Q: The target is a putative 3-methyladenine DNA glycosylase from Verrucomicrobiota: MSGEILKRNFFKQPVVKVAKGLLGTNICLNLKNGKVIRHTITETEAYDGEKDLACHASKGRTPRTEVMYSDGGLLYIYLCYGMHWMLNVVAEEKGSPSAVLLRGTSEINGPGRLTKKLGIKWHLNNRVANRKNGLWFETGTAIRSEIFSGPRIGVDYAGRYWATKPYRFWFSNPKSGA

The starting minibinder is: DLLELIRRDLRRFERMIEQTEKVAREMLEDGETSSEETLRFFESALEDLEEQMERAVARFRREAEREQ

Predicted starting complex, target first:
Amino acid sequence: MSGEILKRNFFKQPVVKVAKGLLGTNICLNLKNGKVIRHTITETEAYDGEKDLACHASKGRTPRTEVMYSDGGLLYIYLCYGMHWMLNVVAEEKGSPSAVLLRGTSEINGPGRLTKKLGIKWHLNNRVANRKNGLWFETGTAIRSEIFSGPRIGVDYAGRYWATKPYRFWFSNPKSGA
Amino acid sequence: DLLELIRRDLRRFERMIEQTEKVAREMLEDGETSSEETLRFFESALEDLEEQMERAVARFRREAEREQ
């Protein structure tokens, strides 16, 4: 069942609001056969711009981070550790390099597994999340469980203050032990 | 063990280099990706590698200081 498409104004909000607001929405993709697949987003992380030592933009504007300085709604994709494509969507307005990492859906746990299952690679980097480009977001059904927050995964290098920020958001995901 | 940290990180760097080359080759051969887009990917991968190397050096220094 399709919902309403999330447009760029949704992503131009503060990054924590975008990260929480993506919970329960659907990531949507076109398949080559013309079919649309939809998965409910269950876990996100916020990366809060140049001040955030866990955010790539803490090193400023570079060739890699250039996309983060655009208006919200652009996809930011990179290959992490030579193994995993990481899918982010830029948040906030132009000049504010914040982004939300998609970490999981109801069927797919883990950001690397997510992109692998969905075929998301470099070709979508620096593209607007919309139907024309083949990856977009739609409103979904209401979340039935409590929304949790806690520290982001794998950011100890950012120091205690940033590593303990409650910038990871999720609701119940029964994939443990699957 | 400091030597094991060194081995693990060097192995990781080797894998990152190999996978960067593999991805760049696939992009150049797929008929859809321009040379300029491939260069931007390569730049992104090099930034990731540089970042991981900096973090590895920081880890080595901390471990070496503890063992003194």
């Amino acid at each position: 069942m399709s919902g309403e498409i999330l447009k760029r104004n949704f992503f131009k909000q503060p990054v924590v609001k975008v990260a929480k607001g993506l919970l329960g929405t659907n990531i949507c993709l076109n398949l080559k056969n013309g079919k649309v697949i939809r998965h409910t987003i269950t876990e996100t992380e916020a990366y809060d711009g140049e001040k955030d030592l866990a955010c790539h933009a803490s090193k400023g504007r570079t060739p890699r981070t250039e996309v983060m300085y655009s208006d919200g709604g652009l996809l930011y994709i990179y290959l992490c550790y030579g193994m995993h494509w990481m899918l982010n969507v830029v948040a906030e307005e132009k000049g504010s390099p914040s982004a939300v990492l998609l970490r999981g859906t109801s069927e797919i746990n883990g950001p690397g597994r997510l992109t692998k299952k969905l075929g998301i690679k470099w070709h979508l980097n620096n593209r607007v999340a919309n139907r024309k480009n083949g990856l977009w977001f739609e409103t979904g059904t209401a979340i039935r469980s409590e929304i949790f927050s806690g520290p982001r995964i794998g950011v100890d290098y950012a120091g205690r203050y940033w590593a303990t920020k409650p910038y990871r958001f999720w609701f119940s995901n029964p994939k443990s032990g699957a | 063990d400091l030597l094991e940290l060194i081995r693990r990180d060097l192995r990781r760097f080797e894998r990152m280099i190999e996978q960067t080359e593999k991805v760049a080759r696939e992009m150049l051969e797929d008929g859809e990706t321009s040379s300029e887009e491939t260069l931007r990917f390569f730049e992104s991968a090099l930034e990731d590698l540089e970042e991981q190397m900096e973090r590895a050096v920081a880890r080595f220094r901390r471990e070496a200081e503890r063992e003194q």

All structures and binding effects here are predictions rather than measurements, and they may be mistaken.

What does R55I, in the binder's second helix, do in round 1?

A: Computed binding goes down sharply. Arginine and isoleucine both rest against target Y157, so the contacts do not explain the drop. The starting design remains the incumbent.

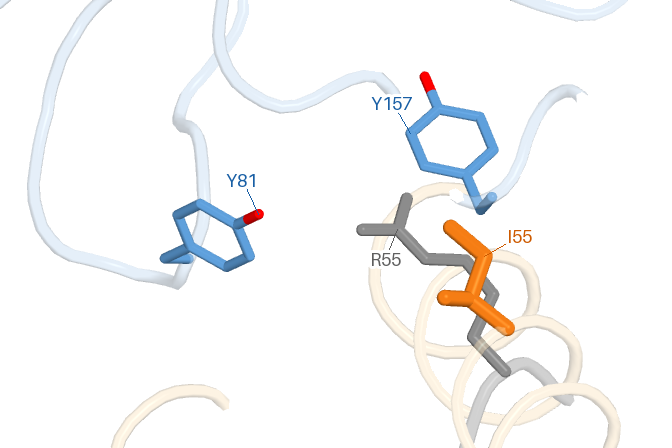
R55I beside target Y81 and Y157, with the old side chain gray, the new one orange and target residues blue. Only one of the repeated predictions is pictured each time, with dashes for its possible hydrogen bonds; only those that persist from model to model count as bonds in the text.

Q: Round 2 pairs E37Y with R55D on that helix. What happens?

A: The pair is predicted to destabilize the complex greatly. Binder E37 only grazes target W122 and R127, whereas Y37 makes a backbone hydrogen bond with W122. The short, acidic D55 loses target Y157, while binder E51 gains a salt bridge to target K59. Losing Y157 may outweigh the gains, but neither substitution is isolated.

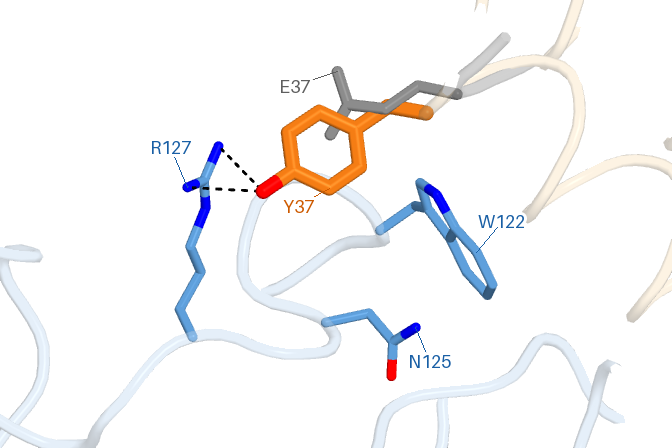
E37Y with target W122, N125 and R127.

Q: And A45Q, also in the second helix, in round 3?

A: It is predicted to diminish binding severely. The alanine has no steady target contact, and glutamine merely brushes target L79. Meanwhile, binder E43 leaves target P63, and binder D48 loses its hydrogen bond to the backbone of target Y81. The larger side chain may shift how the helix sits.

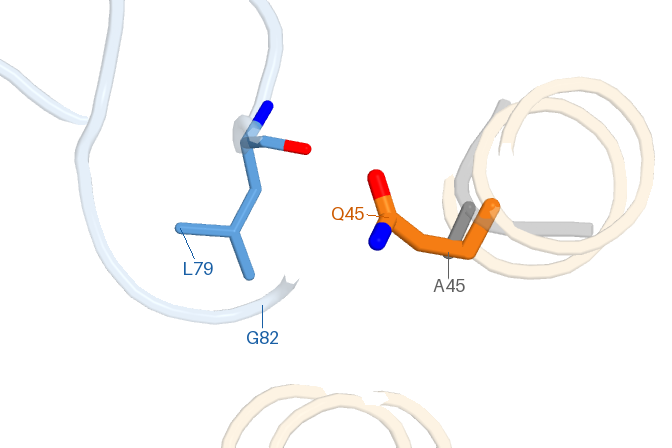
A45Q near target L79 and G82.

Q: How do E43T and D48F fare in round 4?

A: Computed binding falls steeply. In the incumbent, these second-helix residues meet target P63 and the backbone of target Y81, respectively. The variant cannot be placed reliably, so its contacts are unknown, although a phenylalanine side chain cannot reproduce the aspartate's hydrogen bond.

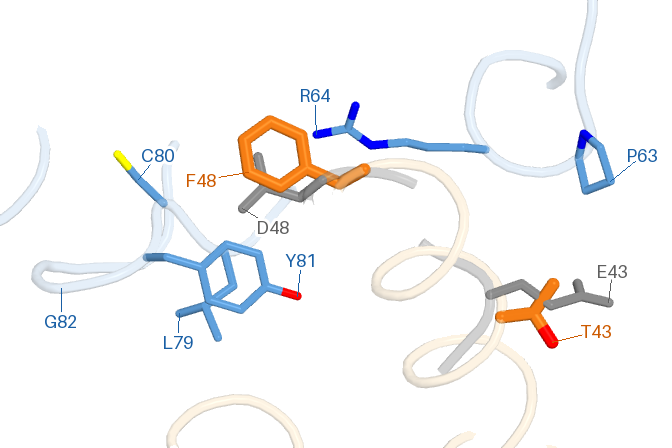
D48F and E43T with target P63, R64 and L79 through G82.

Q: What about E37R with F41Y in round 5?

A: Together they are predicted to destabilize the complex strongly. Binder F41, in the second helix, normally nestles among target L79, W85 and W122, while binder E37 lies near target R127. A hydroxyl in that hydrophobic patch or a positive charge near R127 might be unfavorable, but the variant's placement is too uncertain to tell.

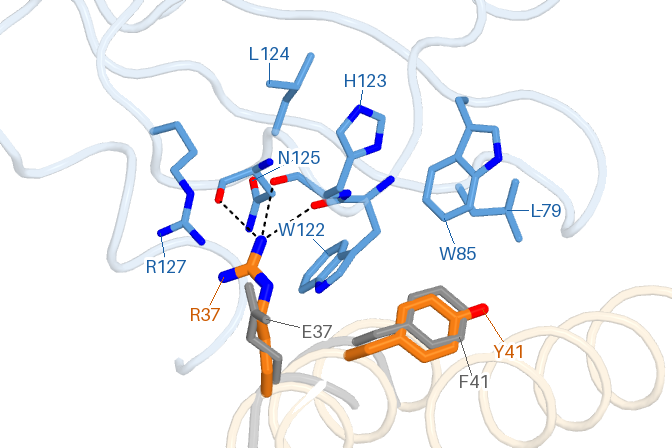
E37R and F41Y with target L79, W85, W122 and R127.

Q: Round 6 brings E47L and E51D, midway along the second helix. What follows?

A: Computed binding goes far down. Binder E47 hydrogen-bonds to target T62 and the backbone of target R64, and also lies against R64 in a salt bridge. Leucine offers only nonpolar contact with target P63 and R64. Binder position 51 switches its salt bridge from R64 to target K59, and binder D48 loses its bond to target Y81. Dismantling this polar network is a plausible cause.

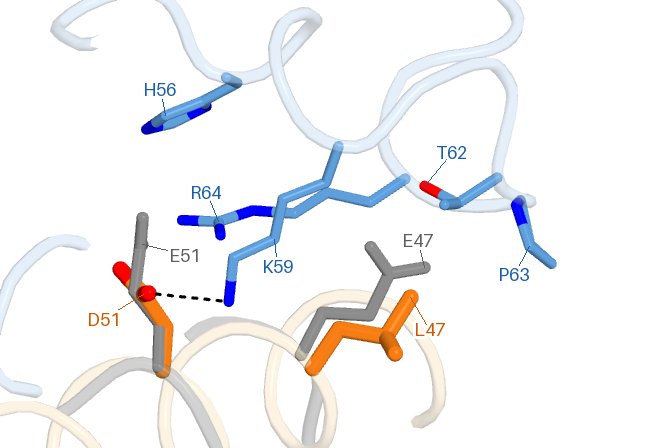
E47L and E51D among target H56, K59, T62, P63 and R64.

Q: What does Q19G, in the first helix, do in round 7?

A: It is predicted to boost binding, and this design becomes the incumbent. Glutamine presses against target loop residue G82, while glycine only skims G82 and target L79. Removing the side chain may let the binder settle more comfortably against the loop.

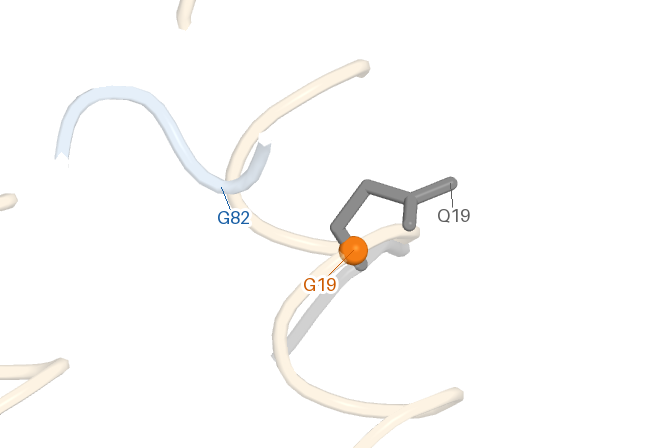
Q19G opposite target G82.

Q: Round 8 adds D48E and E51D to that design. With what result?

A: Computed binding goes up, and both substitutions join Q19G in the incumbent. The longer binder E48 trades the hydrogen bond to target Y81's backbone for a salt bridge with target R64 and contact with target Y78. Binder D51 pairs with target K59 as well as R64, where glutamate reaches only R64. The acids seem better matched to this basic patch, though neither can be credited alone.

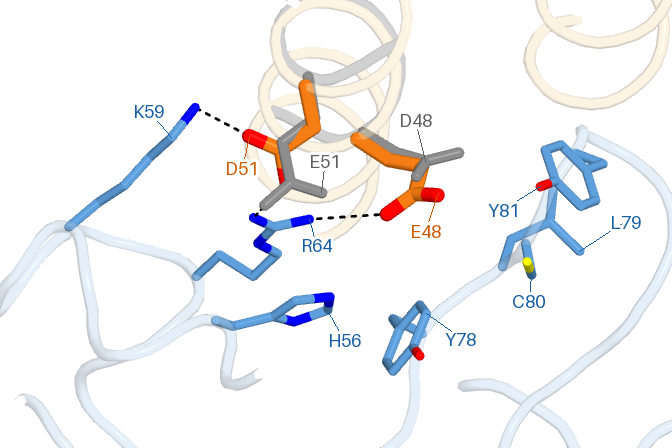
D48E and E51D with target K59, R64, Y78 and Y81.

Q: And E47D in round 9?

A: This substitution is predicted to diminish binding. Aspartate keeps the hydrogen bonds to target T62 and the backbone of target R64, and still touches R64, but the salt bridge disappears. Since the charge is unchanged, glutamate's extra reach probably matters.

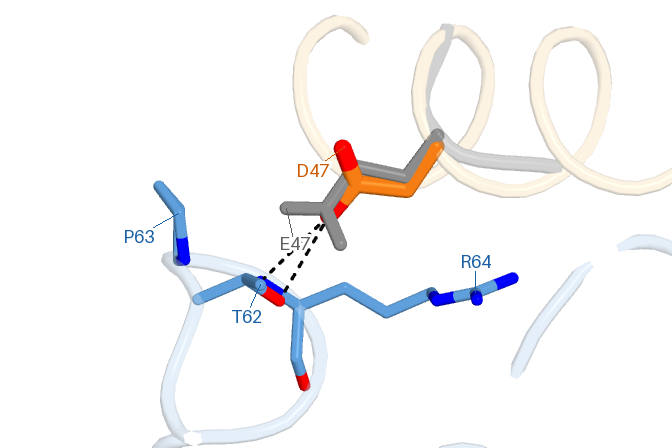
E47D beside target T62, P63 and R64.

Q: How does round 10 go, with E47L and E54A?

A: Computed binding drops. Binder L47 stays against target R64 but gives up the hydrogen bonds and salt bridge of glutamate. Farther along the second helix, A54 loses the salt bridge to target K59 and finds no steady partner. Both remove negative charge facing a basic surface, which likely contributes.

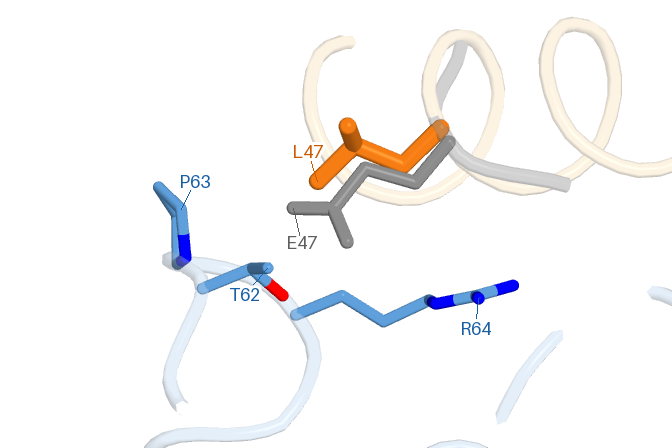
E47L with target T62, P63 and R64.

Q: What comes of F41V in round 11?

A: Valine is predicted to destabilize the complex. It retains target W122 but no longer reaches target L79 or W85. Binder R12, E43 and S44 also lose contact with target Y81, P63 and W122, respectively. Binder V23 picks up L79 and binder E26 forms a salt bridge with target K121, but these apparently cannot replace the broad aromatic ring.

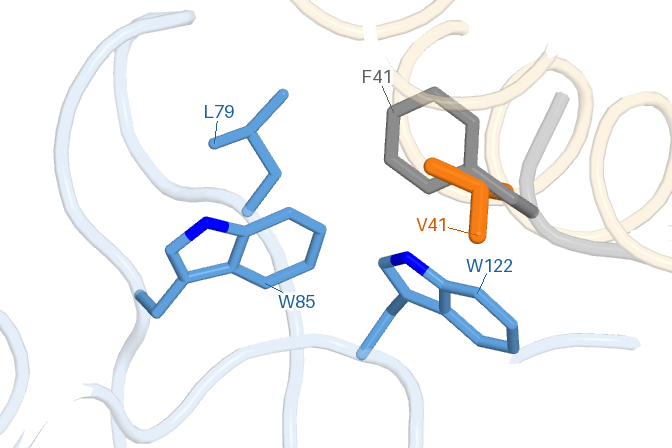
F41V against target L79, W85 and W122.

Q: Round 12 puts R55I into the current incumbent. What happens?

A: Computed binding is essentially unchanged, and the incumbent keeps arginine. Either side chain leans on target Y157. The same substitution is very costly in the starting design, so its effect appears to depend on the rest of the binder.

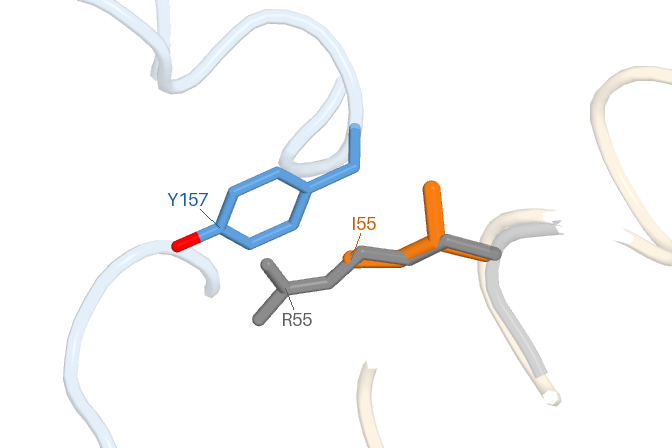
R55I next to target Y157.

Q: What about M16W and E37L, one on each helix, in round 13?

A: The combination is predicted to diminish binding. Binder W16 touches target Y81, as methionine does. Binder E37 already sits against target W122 in this incumbent, and leucine keeps that contact while adding a backbone hydrogen bond. Binder E48 loses target Y78, however, which may signal a shift in fit. The contacts do not show which substitution is responsible.

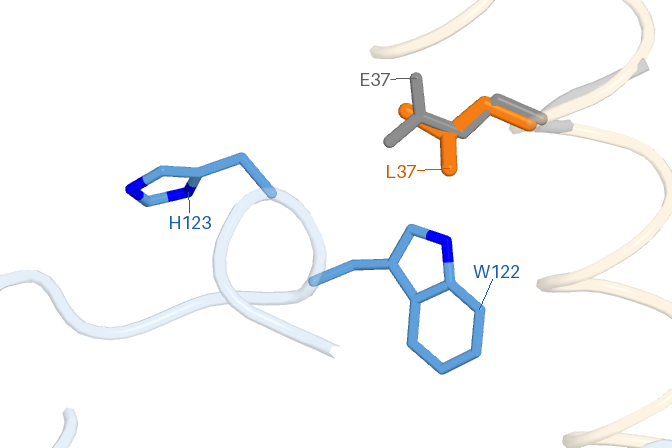
E37L near target W122 and H123.

Q: And E54D in round 14?

A: Computed binding holds about level, so the incumbent stays. Both acids form a salt bridge with target K59, suggesting that length matters less here than at binder position 47.

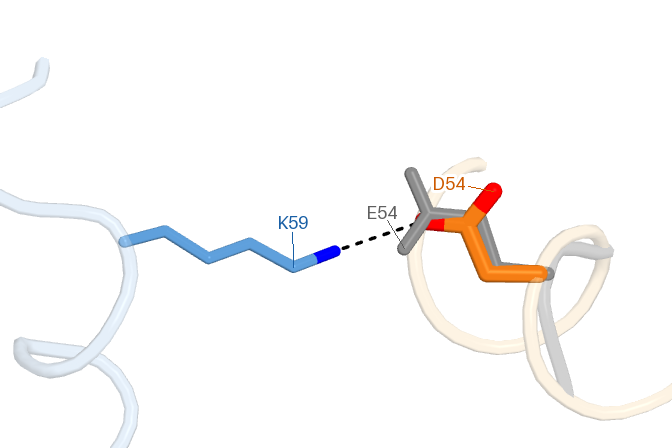
E54D facing target K59.

Q: Round 15 combines M16L and E47N. How does it fare?

A: The pair is predicted to destabilize the complex severely. Binder L16 preserves the contact with target Y81. Binder N47 still touches target R64 and bonds to its backbone, but loses the salt bridge and the hydrogen bond to target T62. Binder E48 also parts from target Y78. A shorter, neutral residue at 47 is the likelier cause, though M16L may contribute.

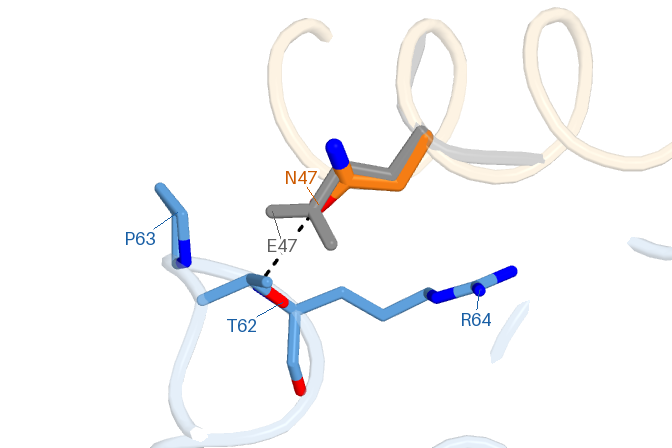
E47N alongside target T62, P63 and R64.

Q: What do F41H and D51T do in round 16?

A: They send computed binding sharply down. Binder H41 loses target W85 and W122 and scarcely reaches target L79. Binder T51 replaces the salt bridges to target K59 and R64 with a hydrogen bond to K59. Binder E37 and S44 leave W122 as binder V23 meets it, and binder E47 settles against target T62 but loses its bond to the R64 backbone. The hydrophobic and charged patches both seem disturbed.

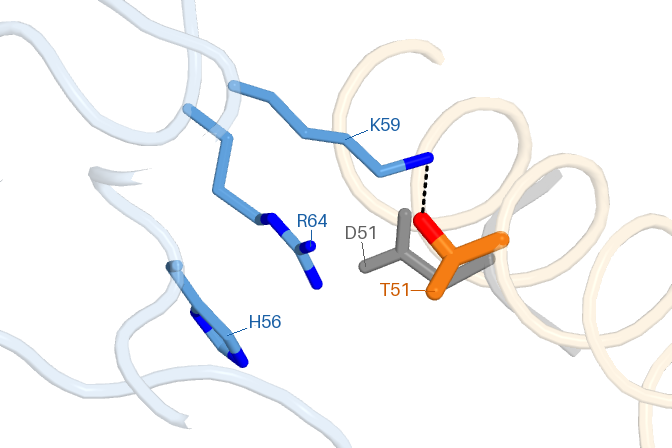
D51T with target H56, K59 and R64.

Q: And F41Y with Q52E in round 17?

A: These substitutions are predicted to diminish binding. Binder Y41 keeps target W85 and W122 but loses target L79, while second-helix position 52 lies against target Y81 either way. The hydroxyl may suit the hydrophobic patch poorly, but an effect of the added charge cannot be excluded.

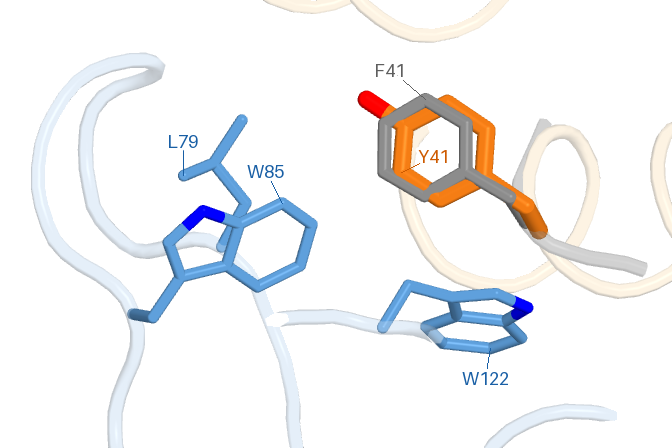
F41Y among target L79, W85 and W122.

Q: Which design is best overall?

A: The incumbent from round 8, carrying Q19G, D48E and E51D. Its computed binding is far above that of the starting design, and its interface is modelled with confidence. Its sequence is: DLLELIRRDLRRFERMIEGTEKVAREMLEDGETSSEETLRFFESALEELEDQMERAVARFRREAEREQ

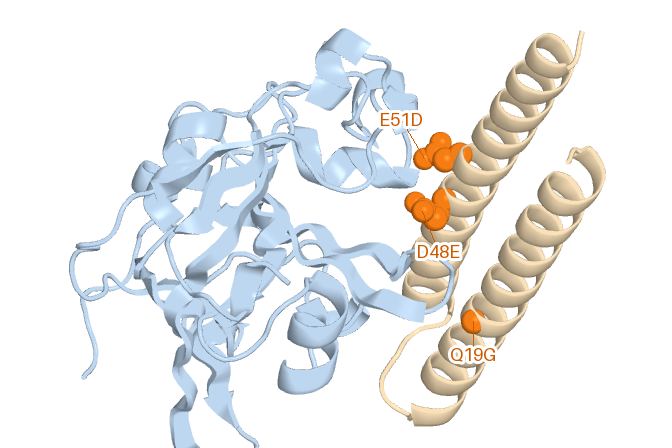
The final complex, with the target pale blue, the binder pale orange and the side chains that differ from the start as orange spheres.

Q: What does this target want from a binder?

A: The predictions favor acids along the second helix, facing target K59 and R64. Binder position 47 does best with glutamate, which reaches both target T62 and the charge of R64. Binder E48 and D51 are favored as a pair, and position 54 accepts either acid.

They also favor phenylalanine at binder position 41, spanning target L79, W85 and W122, with binder V23, M27, E37 and S44 around that patch. Glycine is preferred to glutamine at binder position 19, opposite target G82. Binder R12, M16 and Q52 cover target Y81, and binder R55 meets target Y157, although the side-chain needs there are less clear.

The predictions argue against shortening or neutralizing binder E47, making F41 smaller or more polar, and enlarging A45 to glutamine. New contacts at the edges do not appear to repay losses in the charged or hydrophobic patches.